Minibinder mutations against a Pseudonocardiaceae DUF4180 protein

The target was a DUF4180 domain-containing protein from Pseudonocardiaceae.

Target sequence: MHTITESHGHRVLTVADDVALGGEDEAVDLIGLAFGEQADVVAVPAELVDERFYELRTRVAGDVVRKFAAYQIRLVVLGDLTGRLAASDSLRAFVYEANRGRDIWFLADRTELDERLRTARETLGRSR

Starting binder sequence: QNADYELFGELSSLYQANPEEYDKVINALIEEARRIVEEGGNPTQAEKDLYLYLEFKREYISRLRKR

Predicted starting complex, target first:
């Protein structure tokens, strides 16, 4: 299940608690939903993301992010990562660099997402 | 955009009816779209969107074939 909302010119597909973001197959399923809904942002609650995503040595995160980027859809992980970031220097570095880019963002909540979208000036191939 | 969804359905139907012909058609469409976007001088947004959509369609069906 998912919801569609608009935020500052972006259409945001938000994943509900019955969908897990695991590997590339799940990413392609979400990308397909995004194409069908004309969404350029897919937001996934942090607890619905597979644990292997957060363990960077598995390469799951890199593979998934590349898939979303290839189809010009921004992936957003919403939720509190404090414990995970404390436990992993590599994840902390990855999240820091990701948040400085445009392909994937790790944000605390929807309010932070809306503010980031308000200030973003990117033109993606899926919008207008 | 409505044309993109109609093409998506037509390609799905072709795949169901004749996967080998589907492979030839989708690859030819993607190559033409790629040339317009990457080798053309000034592709429109619609041309860029179609190229991306066709690439996604091919990957989507490829993953369905493998289950």

All structures and effects on binding described here came from computation, and none was measured.

Mutant 1. Changing L to F at position 52 and E to S at position 59, both in the binder's third helix, was predicted to impair binding relative to the starting design, which remained the parent sequence. L52 had rested against target Q72, while E59 had formed a salt bridge with target K67 and a hydrogen bond with target Y71. The mutant could not be placed reliably on the target. Serine was probably too short to replace glutamate and lacked its charge, but the bulkier ring at 52 may also have contributed.

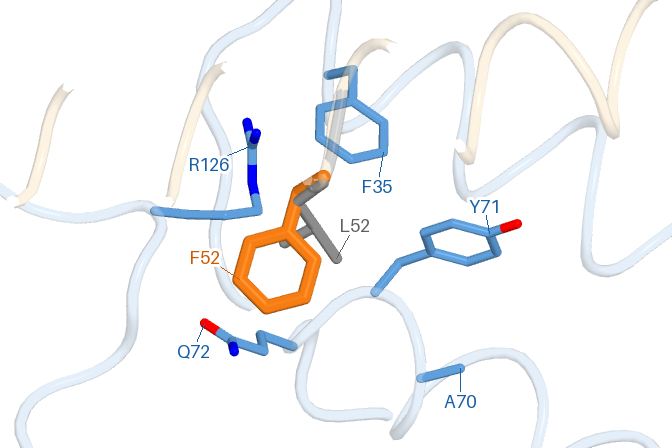
L52F is overlaid on the earlier design's pose near target F35, A70, Y71, Q72 and R126, with the old side chain gray, the new one orange and target residues blue. Here and below, any dashes link polar atoms that lie close in one sampled model; the description keeps to bonds found in a majority of the models.

Mutant 2. With L to R at position 52 and F to M at position 56, the binder scored below the parent sequence. F56, also in helix 3, had covered a largely nonpolar patch formed by target V28, I31, G32, F35 and Y71. No dependable complex emerged. Flexible methionine may have covered that patch less well, or arginine may have been a poor substitute for nonpolar leucine.

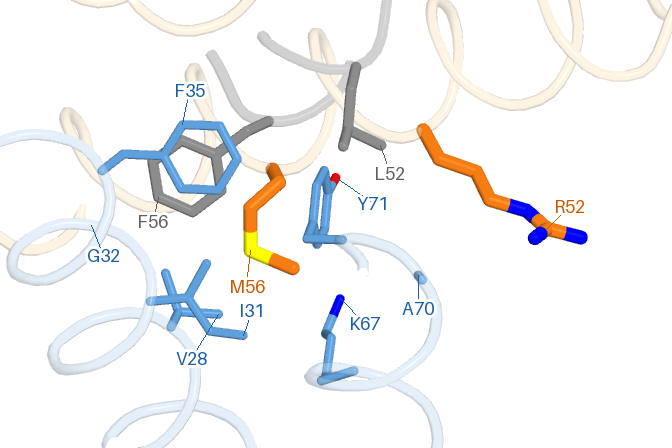
F56M and L52R are shown with target V28, I31, G32, F35, K67, A70 and Y71.

Mutant 3. A single mutation in helix 3, R to K at position 63, ranked worse. The arginine had lain against target E24 and V28 and formed salt bridges with E24 and D25, despite the like charge of target K67 nearby. Lysine kept the positive charge, yet the binder's placement became uncertain, suggesting that arginine's reach or its broad hydrogen-bonding tip mattered too.

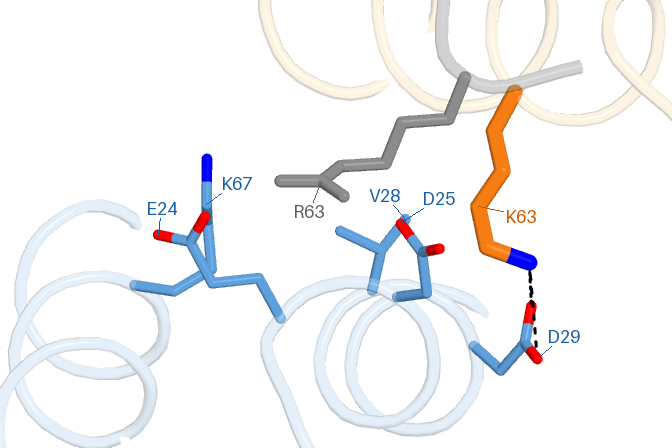
R63K appears beside target E24, D25, V28, D29 and K67.

Mutant 4. Q to R at position 1, in the N-terminal loop, together with R to M at position 63, was inferior by the score. Q1 had touched target Q38, and the mutant's own contacts could not be established. Methionine had no charge to pair with target E24 and D25, a plausible cost, although the mutation at position 1 was not tested separately.

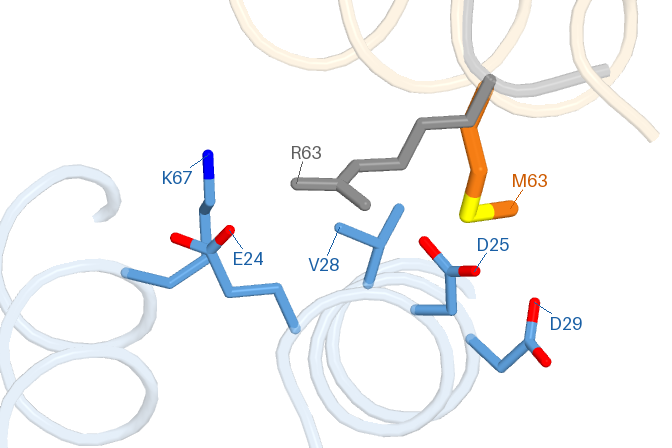
R63M is drawn with target E24, D25, V28, D29 and K67.

Mutant 5. Changing D to L at position 4 in helix 1 and Y to F at position 53 in helix 3 was predicted to improve binding. Y53 had only grazed target F35, whereas F53 settled against it. Neither residue at position 4 made steady contact. The binder also shifted, bringing its Y5 against target F35 and Q38 and into a hydrogen bond with the A39 backbone. In exchange, binder L52, E59 and R63 lost their packing against target Q72, K67 and E24, respectively. A less polar surface around target F35 may have explained the gain, though neither mutation could be credited alone. This became the parent sequence.

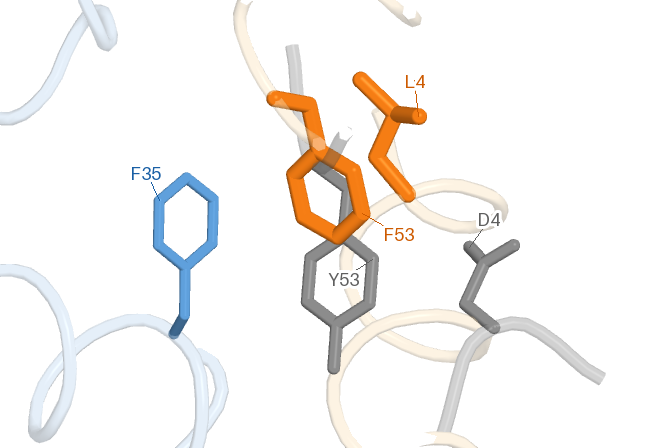
Y53F and D4L are shown with target F35.

Mutant 6. The pair Q to P at position 1 and E to I at position 10 scored about level with the parent sequence and was not kept. Proline brushed target Q72 as lightly as glutamine had, and position 10, in helix 1, made no lasting target contact with either side chain.

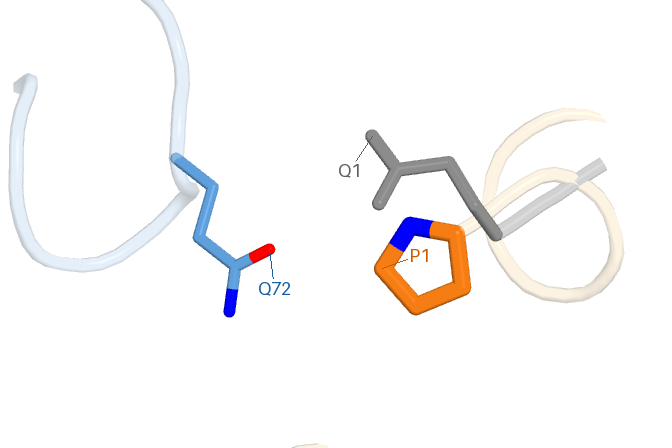
Q1P appears next to target Q72.

Mutant 7. Combining K to I at position 48 with F to M at position 56, both in helix 3, ranked far worse. K48 had made no steady target contact, while F56 had spanned the patch from target V28 to Y71. The mutant had no reliable bound arrangement. Losing the aromatic ring was the likelier cause, but methionine at 56 was again accompanied by another mutation.

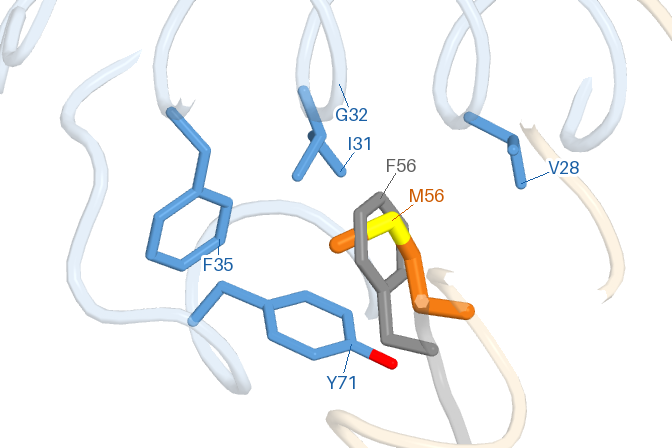
F56M is shown among target V28, I31, G32, F35 and Y71.

Mutant 8. In helix 1, F to L at position 8 was predicted to weaken binding. F8 had lain over target G32, F35 and G36, where the glycines left room for a ring to approach the helix closely. Leucine held no steady contact, probably for lack of reach and flat surface. The binder moved, and its Y5 lost contacts with target F35 and A39, including the backbone hydrogen bond. New contacts from binder L52 to target Q72, and from binder E59 to target K67 and Y71, evidently did not compensate.

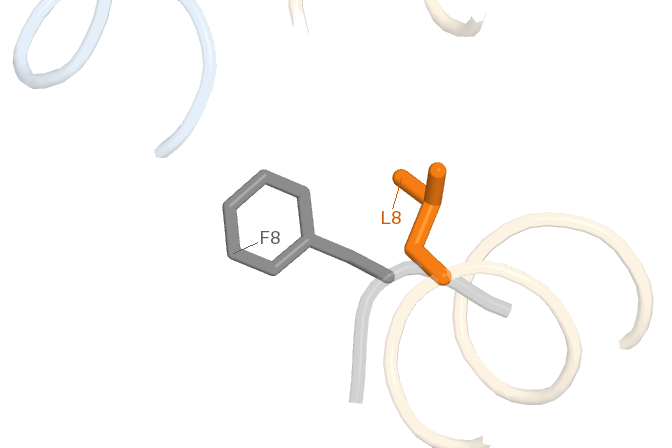
F8L is shown with the old binder overlaid on the new pose and no target residue near enough to draw.

Mutant 9. Mutating E to L at position 21, in helix 2, put the score far below that of the parent sequence. E21 had no persistent contact with the target, yet the mutant could not be positioned with confidence. The contacts did not explain this result.

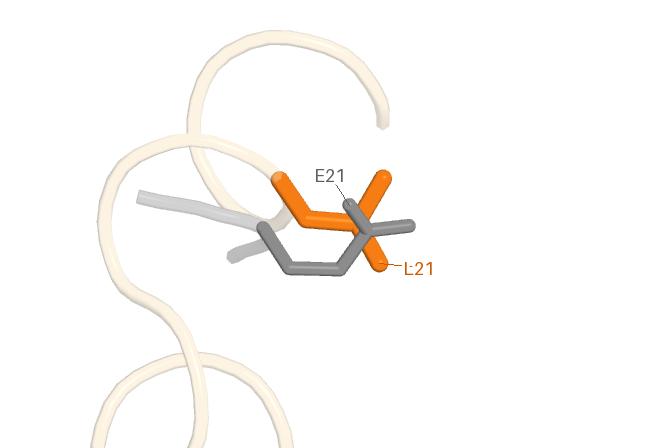
E21L is drawn with no target residue in range.

Mutant 10. Q to H at position 1 with R to H at position 63 was far inferior by the score. Q1 had only skimmed target Q72. In the parent sequence, R63 had leaned on target D25 and V28, formed salt bridges with D25 and D29, and donated a hydrogen bond to the D25 backbone. The mutant's arrangement was uncertain, but histidine, shorter and mostly uncharged, seemed poorly suited to that acidic stretch.

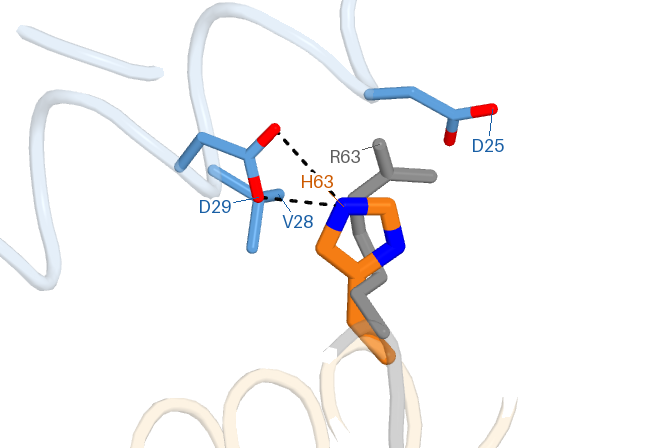
R63H appears with target D25, V28 and D29.

Mutant 11. On its own, L to M at position 52 ranked better. Leucine had made only glancing contact with target A70 and Y71. Methionine nestled against both, and a backbone hydrogen bond linked it to Y71, so its longer, unbranched side chain probably fitted this helical surface more easily. Elsewhere, binder R63 gained packing against target D29, and binder E59 lost its salt bridge with target K67. M52 was carried into the parent sequence.

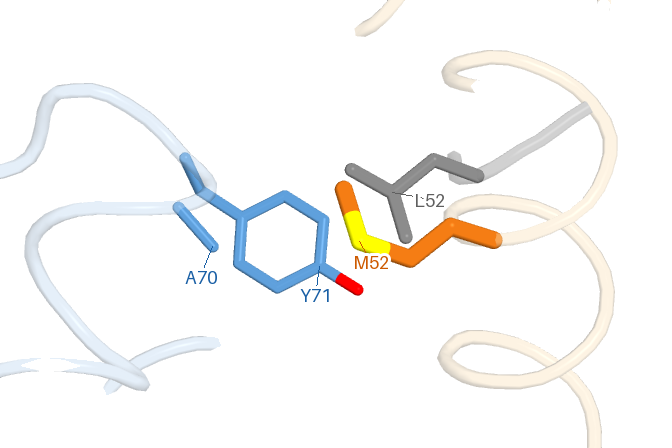
L52M is shown beside target A70 and Y71.

Mutant 12. E to I at position 10 in helix 1, paired with K to L at position 57 in helix 3, was superior by the score. Neither position contacted the target steadily before or after, but binder L4 now met target F35 and binder F53 reached target Y71. The effect was presumably indirect, perhaps through the way the binder's helices sat together. I10 had brought no gain alongside P1 in mutant 6, which hinted at a role for L57 without isolating it. Both mutations joined the parent sequence.

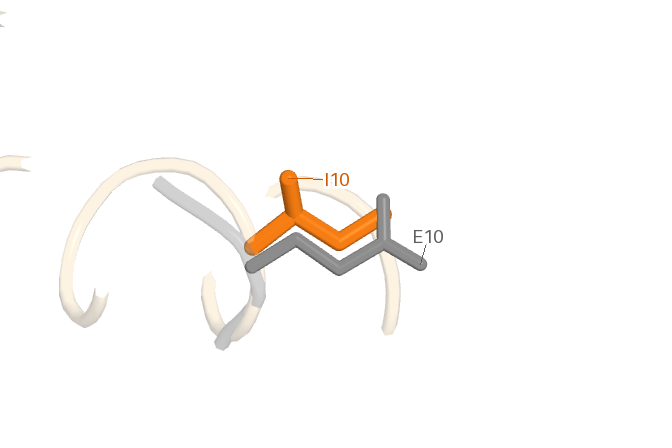
E10I is shown with no target residue close enough to include.

Mutant 13. Substituting Q to S at position 1 left predicted binding essentially unchanged, and the parent sequence was retained. Glutamine's faint contact with target Q72 disappeared with serine, suggesting that this terminal side chain contributed little.

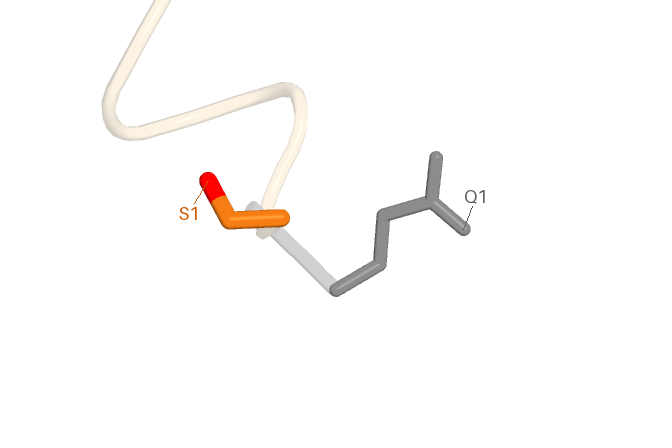
Q1S appears with the old binder superimposed on the new pose and no target residue within drawing distance.

Mutant 14. F to V at position 56 was predicted to impair binding severely. The phenylalanine had contacted target V28, I31, G32, F35 and Y71, and with valine there was no well-defined complex. This mutation isolated position 56. A small, beta-branched side chain probably could not span the patch, and valine's lower helix propensity may have added to the cost.

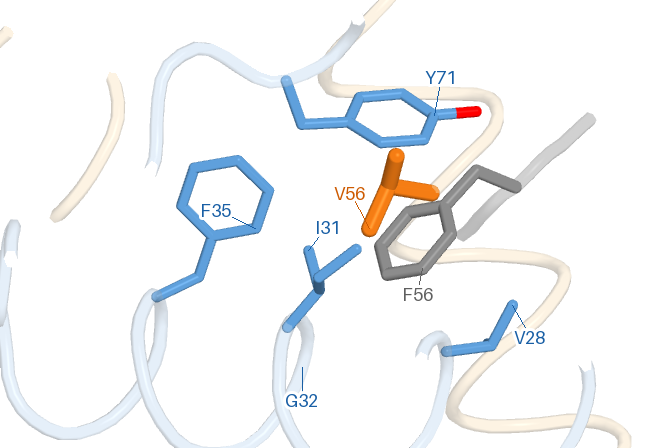
F56V is drawn among target V28, I31, G32, F35 and Y71.

Mutant 15. A binder carrying Y to W at position 5 in helix 1 and R to K at position 67 in the C-terminal loop scored below the parent sequence. Tryptophan preserved the contacts with target F35 and Q38 but lacked tyrosine's hydrogen bond to the A39 backbone. Lysine kept the salt bridge that R67 had made with target D29. The missing hydrogen bond was therefore the more apparent explanation, though a cost at position 67 could not be excluded.

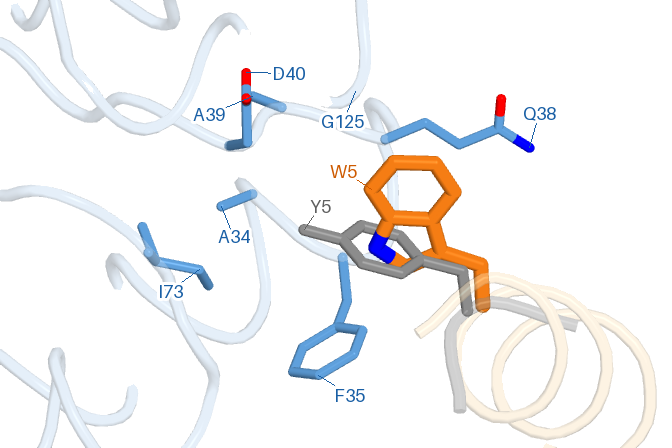
Y5W is shown with target residues including F35, Q38, A39 and D40.

Mutant 16. Together, Y to F at position 5 and F to I at position 56 ranked far worse. No trustworthy placement was obtained. Phenylalanine at 5 lacked the hydroxyl for bonding to the target A39 backbone, and isoleucine at 56 resembled the valine of mutant 14 in offering a branched aliphatic group to the patch around target I31 and F35. Either or both could have been responsible.

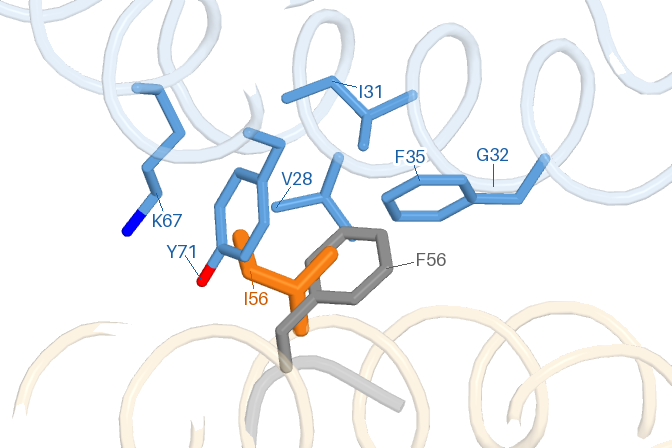
F56I appears with target V28, I31, G32, F35, K67 and Y71.

Mutant 17. The mutation Y to A at position 5 was predicted to weaken binding greatly. Alanine scarcely reached target F35 and retained neither the contact with Q38 nor the hydrogen bond to A39. Neighbouring binder L4 also lost its hold on target F35. The larger drop than in mutant 15 suggested that the ring's packing mattered in addition to the hydroxyl.

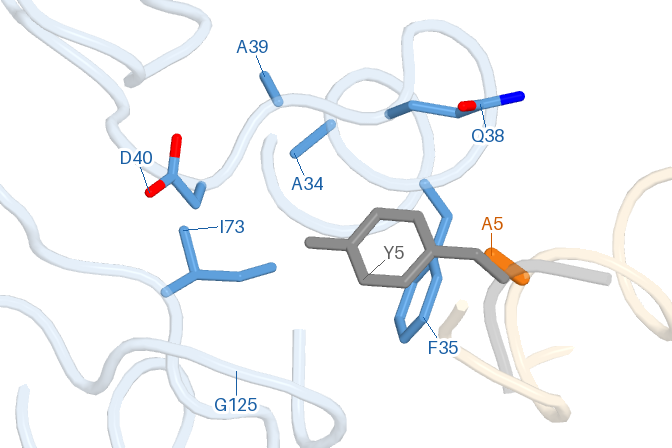
Y5A is drawn with target residues including A34, F35, Q38 and A39.

Mutant 18. With F to H at position 8, the binder was far inferior by the score. Histidine still touched target F35 and added a hydrogen bond to the G32 backbone, but it lost phenylalanine's packing over G32 and G36. Binder F56 also lost contact with target F35. Taken with the leucine of mutant 8, this implied that the site favored a side chain that was both aromatic and nonpolar.

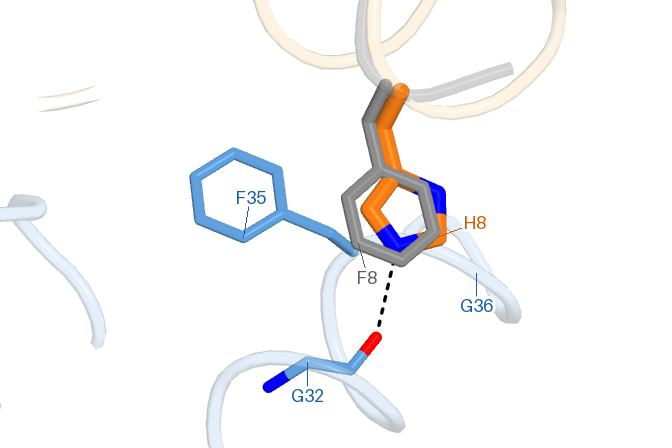
F8H is shown beside target G32, F35 and G36.

Mutant 19. F to R at position 56 plus Y to I at position 60 scored far below the parent sequence. Y60, a turn along helix 3 from F56, had covered target V28, D29 and G32. The mutant's binding mode was unresolved. Placing a charge at F56's nonpolar patch and removing the adjacent ring were both plausible costs, and their shares could not be separated.

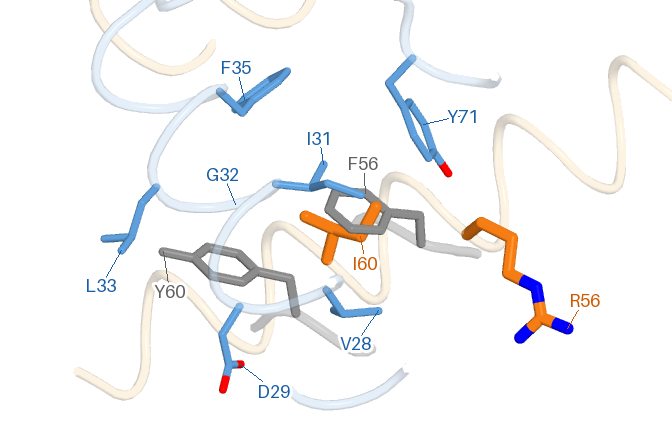
F56R and Y60I appear with target V28, D29, I31, G32, L33, F35 and Y71.

The best design overall was mutant 12, which ranked far better than the start and had a confidently predicted interface. It carried D to L at position 4, E to I at position 10, L to M at position 52, Y to F at position 53 and K to L at position 57.

Final binder sequence: QNALYELFGILSSLYQANPEEYDKVINALIEEARRIVEEGGNPTQAEKDLYMFLEFLREYISRLRKR

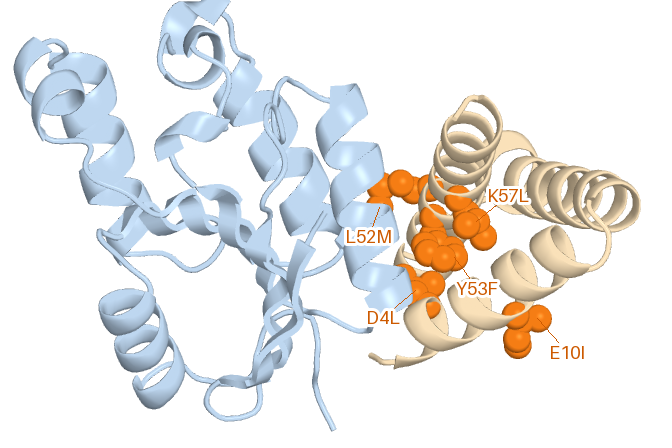
The whole final complex is shown with the target pale blue, the binder pale orange and the side chains that differ from the start as orange spheres.

The predictions favored a binder that surrounded target F35 and its neighbouring glycines with aromatic and other nonpolar side chains. The clearest preferences were phenylalanine at binder position 56, spanning target V28, I31, G32, F35 and Y71, phenylalanine at 8, lying over target G32 and G36, and tyrosine at 5, combining ring packing with a hydrogen bond to the target A39 backbone. Methionine was preferred to leucine at 52, against target A70 and Y71. Binder L4, F53 and Y60 extended the contact surface, and I10 with L57 helped as a pair without steady target contact, though none of these was tested alone.

At the acidic end of the site, the predictions favored arginine at binder position 63, facing target D25 and D29, with binder R67 also pairing with D29. They disfavored smaller or aliphatic replacements for the key rings, histidine at 8 even with its added hydrogen bond, and lysine as a stand-in for R63. Position 1 tolerated serine, but leucine in place of binder E21 was strongly disfavored, so a lack of target contacts did not make a position safe to change.